The target was an XRE family transcriptional regulator from an unclassified Pantoea.

Target sequence: MDGHTSPARFLAYLLTEHDISETQLCDRCGLDSDIAWAFLAGHLPVTQTLAEQLGTVFHSPGFWLTRQAIWMRARSDADAQAGCDGTPPC

Starting nanobody, numbered sequentially along the chain: QVQLVESGGGSVQAGGSLRLSCAASGVVVNAILNGWFRQAPGKQREFVAAISRKGSTEYYADSVKGRFTITRDNAKNTMYLQMDSLKPEDTAVYYCNALHKLSPGRREVYWGQGTQVTVSS

Modelled complex:
Amino acid sequence: MDGHTSPARFLAYLLTEHDISETQLCDRCGLDSDIAWAFLAGHLPVTQTLAEQLGTVFHSPGFWLTRQAIWMRARSDADAQAGCDGTPPC
Amino acid sequence: QVQLVESGGGSVQAGGSLRLSCAASGVVVNAILNGWFRQAPGKQREFVAAISRKGSTEYYADSVKGRFTITRDNAKNTMYLQMDSLKPEDTAVYYCNALHKLSPGRREVYWGQGTQVTVSS
């Protein structure tokens, strides 16, 4: 499950589990709302900057970086050539 | 309709520099997020850098942080990627994209056709 759940989908799960709105996410993590949306929609991966922002509220920066790495390995194993062409699965 | 055209690719020696451009044509575009991605043969497309509409926040892949700089010129509807200290592992086709929020529930992503960057050792 973890290797097949992107960091964006995992964040969406956390927001639902804790009843956190996108506005609250942005305020607490110091995120621009357009950036939060782009990440949740799969257009932006976990970078060092985003890991630091998310990790102030959810887990730690290291958690998000590790989750991104696991996700990228799972994509590479399953669908290396086709996965990113025209689709946004960061 | 938005069209994105990359330019500025080419071949350089390791340690060299290139500046990529991504110009929007057709309709003037005010994307909420602009990005650069790259794809080397046999590998999946990977994120390189992104810049928000406001230009206040820049995001970089760890492998390029400190070497690449993304900027945006809204007057020209053009985004740039300055690539310094290039390494052979930077060899790839580089694609720009533009993310638009058309309405609260509607978004569109536009991609360029790509420009080749080759870094020789």

All structures and binding outcomes described here were computed, not measured.

Binding after L33Y/S52H/V109P was predicted to be far weaker, and the starting design remained the baseline. Binder S52 in CDR2 had rested against target I35, L33 in CDR1 had grazed target I35 and A38, and V109 in CDR3 had met target H43. The variant could not be placed reliably, and no single mutation could be blamed.

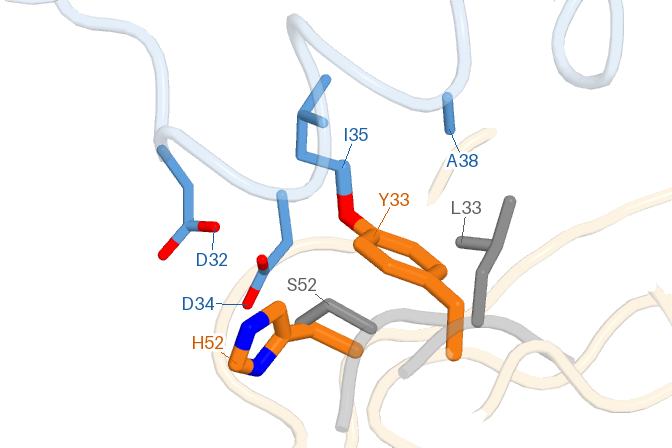
L33Y and S52H, with old side chains in gray, new ones in orange, and target D32, D34, I35 and A38 in blue. Throughout, dashed lines are the polar contacts of just the one model drawn; the description keeps to bonds found in a majority of the models.

With L33I/S52I/Y59L/L99V present, the binder's hold was expected to loosen. Binder Y59 in CDR2 had lain against target I35, L44, T49 and L50 and hydrogen-bonded to Q53. In the shifted pose, leucine reached only target T47, while V99 in CDR3 lost target A38, suggesting that the smaller side chains covered the surface less well.

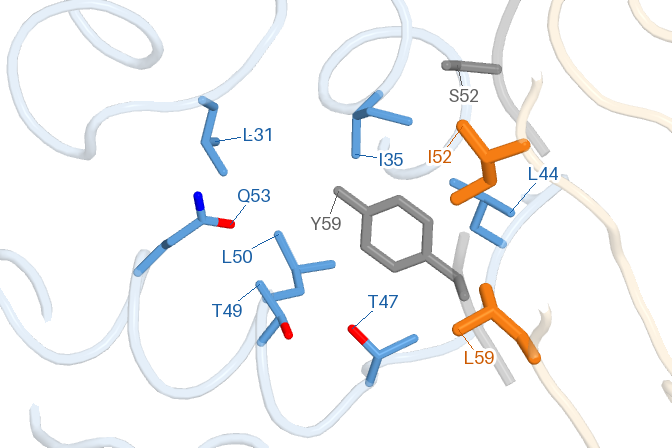
Y59L and S52I near target I35, L44, T47, T49, L50 and Q53.

Against the baseline, G55Y likely lost on predicted binding. Neither residue at this CDR2 position contacted the target steadily, so the effect was presumably indirect. Binder Y59 lost its hydrogen bond to target Q53 and binder I32 left target W37, although binder R107 gained a salt bridge to target D34.

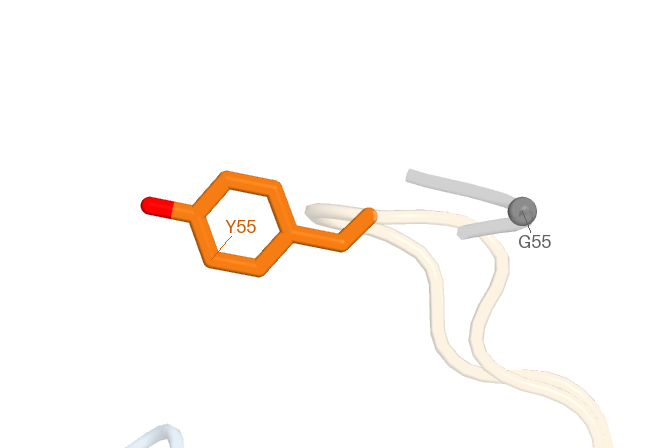
G55Y, with the old binder laid onto the new pose and no target residue close enough to draw.

Binding after L33F/L99F/P104I was predicted to be stronger, and this variant became the baseline. Binder F33 packed against target I35 and A38, which leucine had only brushed. F99 retained target W37, A38 and H43, I104 made no steady contact, and binder S52 gained a hydrogen bond to target D32. The aromatic rings may have covered this largely nonpolar patch more fully, but their contributions were not separated.

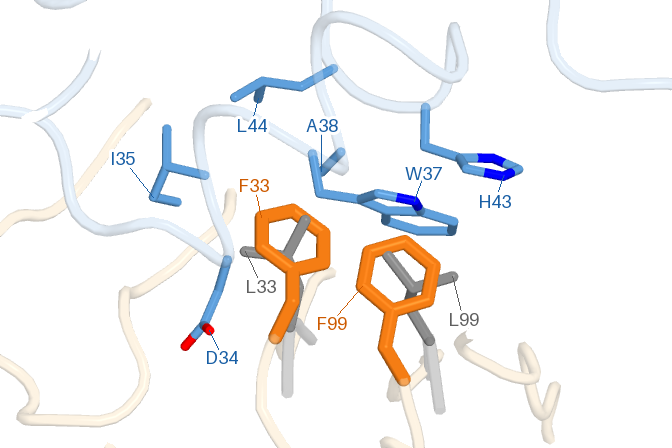
L99F and L33F near target I35, W37, A38 and H43.

With S52G/T57P/Y59F/F99L present, the modelled hold loosened sharply, and no reliable pose emerged. The mutations removed the hydroxyls through which binder S52 and Y59 had bonded to target D32 and Q53, respectively. Glycine and proline may also have disturbed the CDR2 backbone.

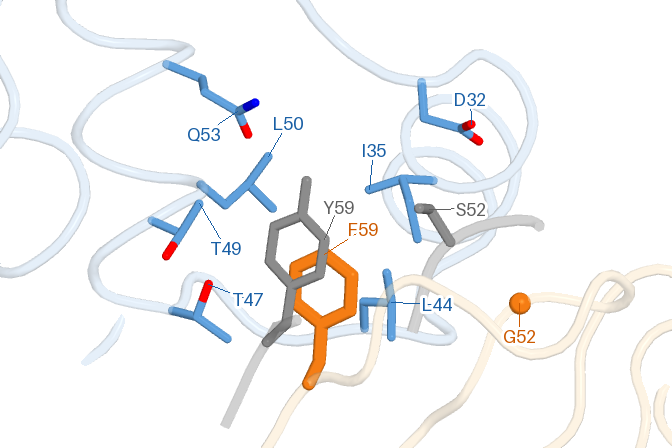
Y59F and S52G near target D32, I35, L50 and Q53.

Compared with the baseline, F33P/Y59F/F99V lost heavily on predicted binding. The binder gave up the rings that had covered target I35, W37, A38 and H43, along with the hydroxyl directed at target Q53. Without a dependable structure, these losses remained only plausible causes.

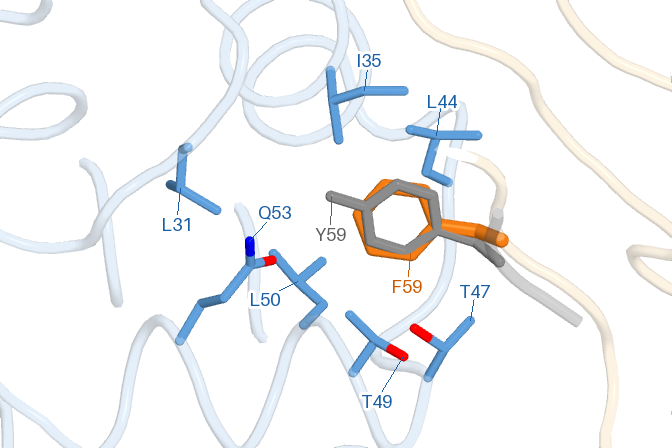
Y59F near target I35, T49, L50 and Q53.

Computed binding after E58T was probably weaker. Both glutamate and threonine at this CDR2 position merely skimmed target T49, so the contacts did not explain the difference.

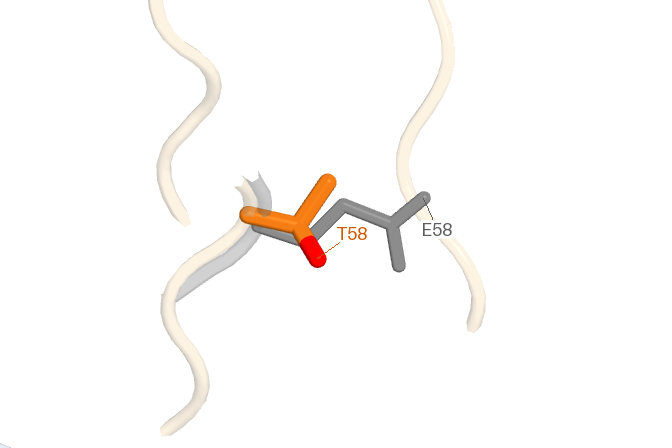
E58T, with no target residue close enough to draw.

With R53M present, the binder's hold was predicted to tighten, and the mutation was carried forward. In the baseline, this CDR2 arginine had hardly reached target D34, despite their opposite charges. Methionine packed against that aspartate and made a backbone hydrogen bond to it. This closer fit apparently outweighed the loss of binder F33's packing against target I35 and A38.

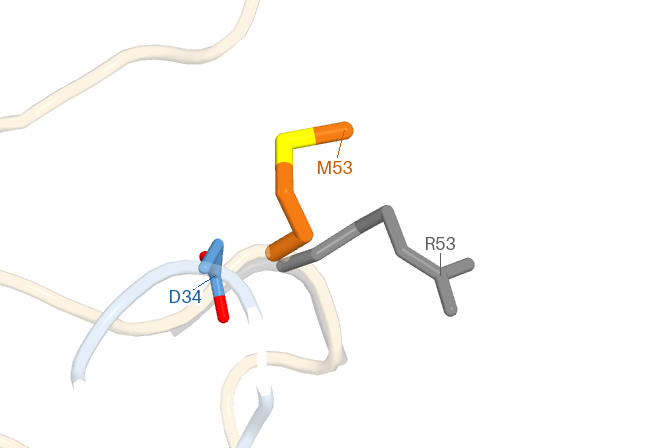
R53M beside target D34.

Against the new baseline, S52T likely lost by a wide margin on computed binding. Like serine, threonine hydrogen-bonded to target D32 and packed against D32 and I35. The contacts therefore gave no explanation, although the added methyl group may have been hard to accommodate.

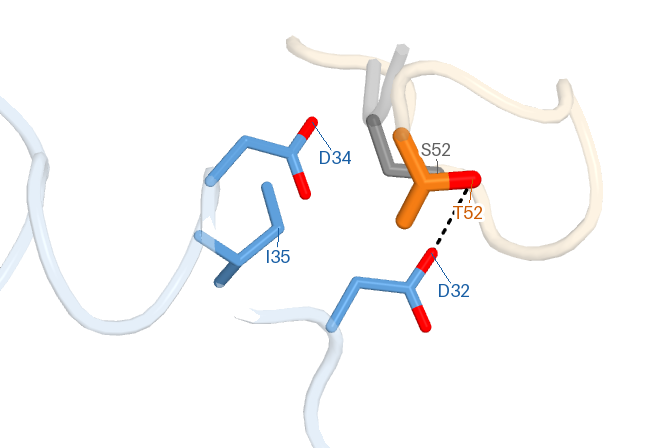
S52T near target D32, D34 and I35.

Binding after I32M/N34Y/Y59W was modelled as much weaker. Binder W59 kept target I35 and L50 and gained T47, but lost T49 and the hydrogen bond to Q53. The pose shifted, and binder S52 parted from target D32 and I35. In CDR1, M32 lost target W37 and Y34 found no steady partner. The added bulk may have displaced CDR2 from its polar contacts.

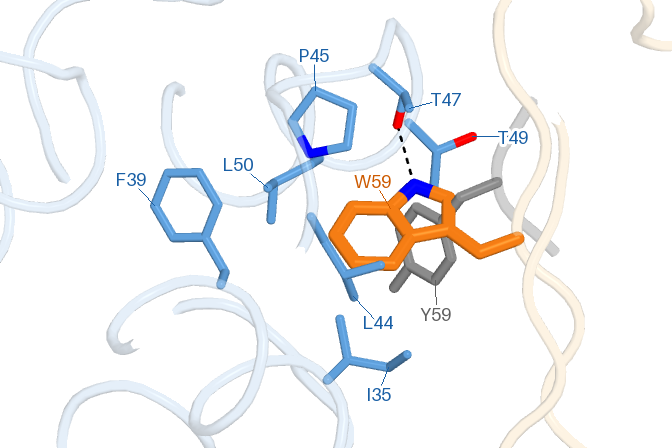
Y59W near target I35, T47, T49 and L50.

With I32L/K54R/R107Y/V109N present, the hold was expected to tighten, and this variant became the baseline. In CDR2, R54 replaced lysine's salt bridge to target D32 with packing and a backbone hydrogen bond. In CDR3, Y107 lay against target A41, whereas arginine had lain against W37. Binder L32 lost isoleucine's packing against target D34 and W37, and binder position 109 stayed peripheral. Binder F33, however, gained target D34, I35 and A38. Better seating along that helix could account for the gain, though no mutation was tested alone.

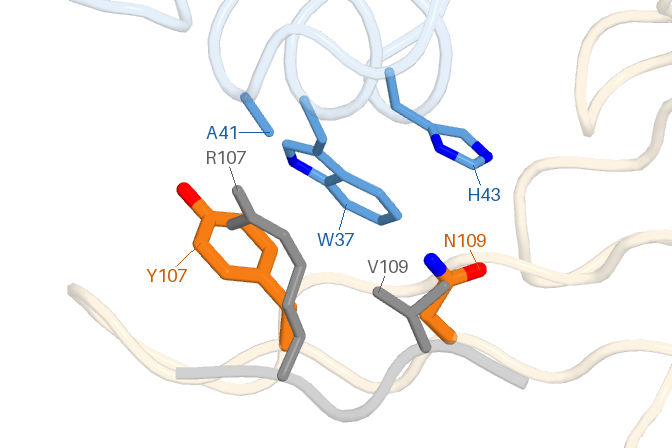
R107Y and V109N near target W37, A41 and H43.

Relative to this baseline, S52N/Y59D/K101N/N109S lost substantially on predicted binding. In a shifted pose, binder D59 hydrogen-bonded to target T47 and T49 but left I35 and L50, nonpolar residues poorly suited to a carboxylate. N52 kept the bond to target D32 but lost I35, and N101 lacked lysine's salt bridge to target E22. The new polar contacts apparently did not compensate.

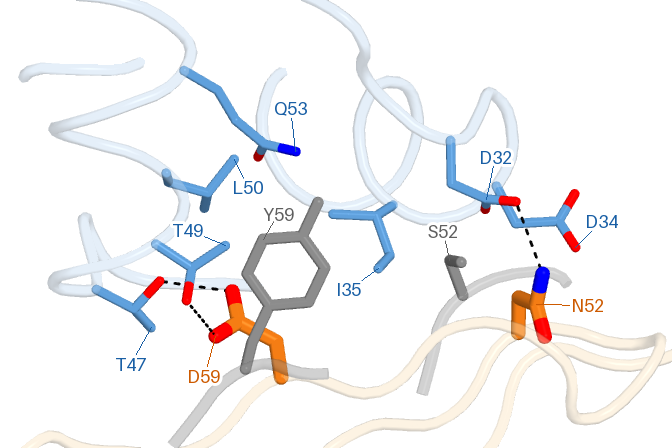
Y59D and S52N near target D32, I35, T47, T49 and L50.

Binding after A31L/L32Y/S52R/F99H was computed to be far weaker, with no trustworthy pose. Arginine might have complemented target D32 in charge, but was perhaps too large for the site occupied by binder S52. Histidine also put a more polar ring where binder F99 had met target A38, A41 and H43.

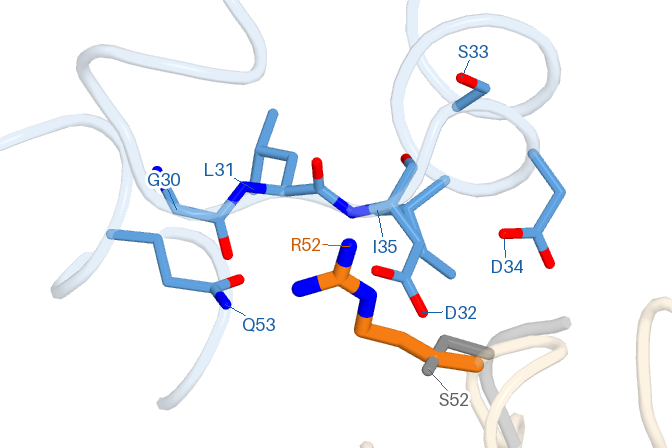
S52R, with the variant laid onto the baseline pose, near target D32, D34 and I35.

With only Y59L present, the predicted hold loosened. Leucine preserved packing against target I35, T49 and L50 but lost Q53, including the hydrogen bond, while binder R54 let go of target D32. Aliphatic packing alone thus seemed an incomplete substitute for tyrosine's ring and hydroxyl.

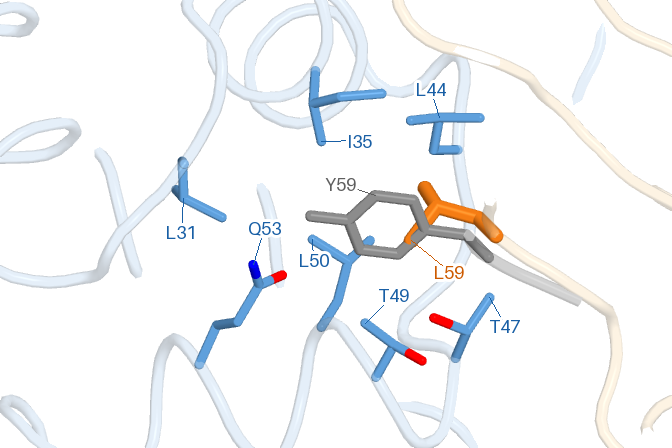
Y59L near target I35, T49, L50 and Q53.

Against the baseline, S52Q likely lost heavily on modelled binding. No reliable complex was obtained. Glutamine can form hydrogen bonds, but its longer side chain probably could not reproduce serine's close fit against target D32 and I35.

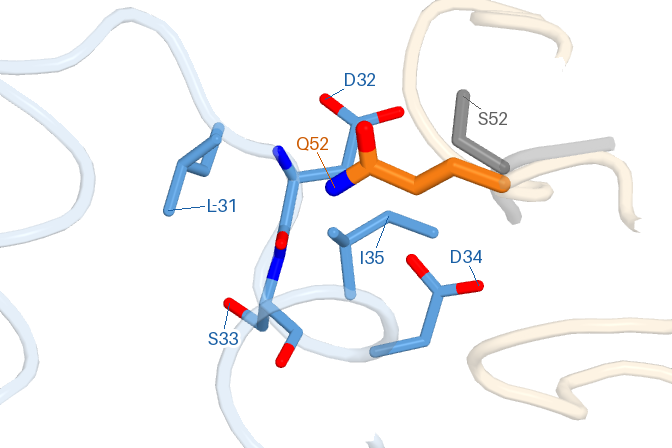
S52Q, with the variant laid onto the baseline pose, near target D32, D34 and I35.

Binding after F33W/S52Y/Y59W/F99L was predicted to be much weaker. The mutations enlarged the binder side chains surrounding target I35 and removed the ring lying against target A38, A41 and H43. Crowding was a plausible cause, but the variant's placement was too uncertain to confirm it.

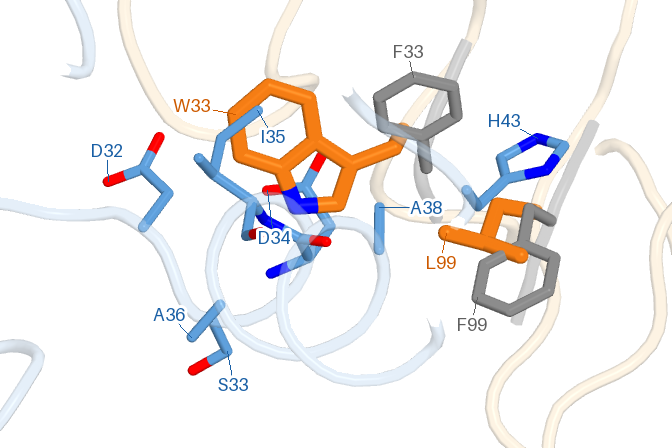
F33W and F99L, with the variant laid onto the baseline pose, near target D34, I35, A38 and H43.

With S52D/S56A/Y59F/F99L present, the hold was expected to loosen greatly, and no dependable pose was found. Binder S52 and S56 had both hydrogen-bonded to target D32. The variant removed those donors and introduced a negative charge that may have repelled the aspartate. It also lacked the hydroxyl of binder Y59 and the ring of F99.

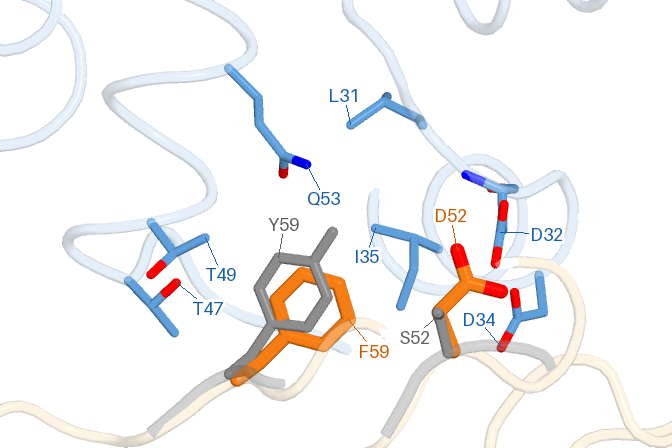
Y59F and S52D, with the variant laid onto the baseline pose, near target D32, I35 and Q53.

Compared with the baseline, F99Y lost by a large margin on predicted binding. Tyrosine gained a hydrogen bond to target H43 and packing against W37, but gave up A38 and A41. The salt bridge from binder K101 to target E22 and the backbone bond from binder R54 to target D32 also disappeared. Accommodating the hydroxyl may have drawn the ring off the nonpolar alanine surface.

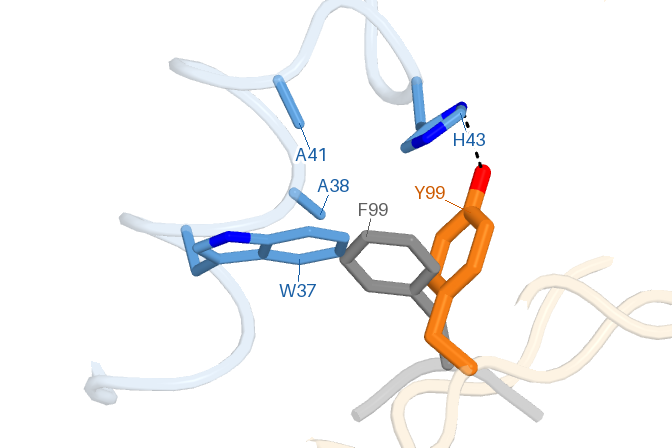
F99Y near target W37, A38, A41 and H43.

Binding after Y59M was modelled as far weaker. Methionine kept target I35 but met L44 and T47 in place of T49, L50 and Q53. The pose shifted, and binder S52 lost its packing against target D32 and I35, suggesting that tyrosine had helped to position CDR2 as a whole.

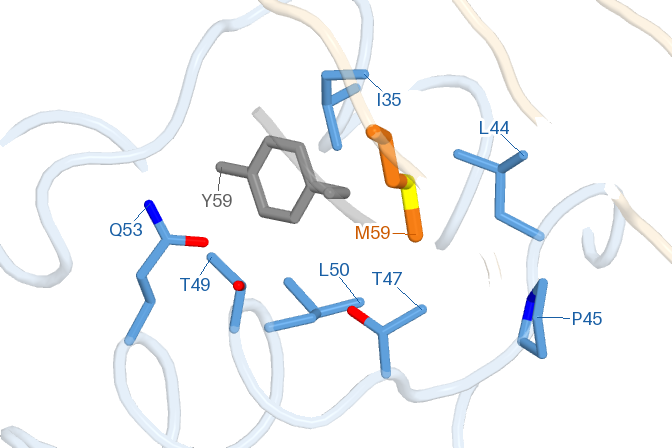
Y59M near target I35, L44, T47, T49, L50 and Q53.

The best design carried I32L/L33F/R53M/K54R/L99F/P104I/R107Y/V109N. It was predicted to bind far more strongly than the starting nanobody, and its interface was modelled with confidence.

Final sequence: QVQLVESGGGSVQAGGSLRLSCAASGVVVNALFNGWFRQAPGKQREFVAAISMRGSTEYYADSVKGRFTITRDNAKNTMYLQMDSLKPEDTAVYYCNAFHKLSIGRYENYWGQGTQVTVSS

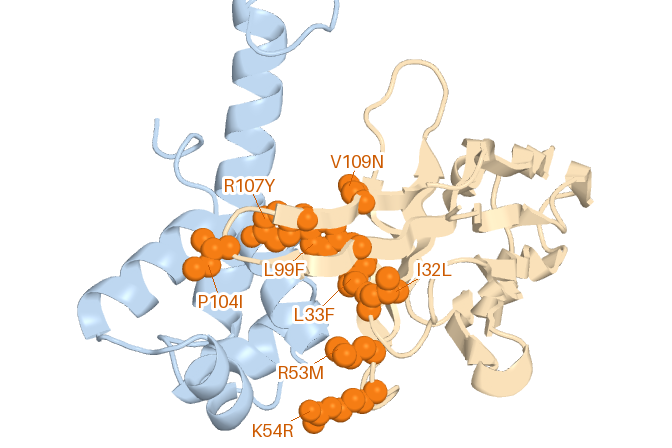
The whole final complex, with the target in pale blue, the binder in pale orange and side chains that differ from the start as orange spheres.

Overall, the predictions favored a binder that paired aromatic packing around target I35 and A38 with closely fitted hydrogen bonds to target D32 and D34. In CDR2, they favored serine at position 52, small and able to bond to target D32, and tyrosine at 59, which spanned target I35, T49 and L50 while bonding to Q53. Every variant that replaced either residue fared worse, including single mutations. Methionine was preferred to arginine at binder position 53, so close packing appeared to matter more than opposite charge beside target D34.

Over target A38 and H43, the predictions favored phenylalanine at binder positions 33 and 99, with the more direct evidence at 99. Supporting contacts came from binder R54 and S56 to target D32, binder K101 to target E22 and W37, binder Y107 to target A41, and framework F47 to target L44, P45 and T47, although none of these binder positions was varied alone. The changes to avoid, by these predictions, were enlarging binder S52 even by a methyl group, exchanging Y59 for an aliphatic side chain, adding a hydroxyl to F99, and putting a bulky tyrosine in place of G55.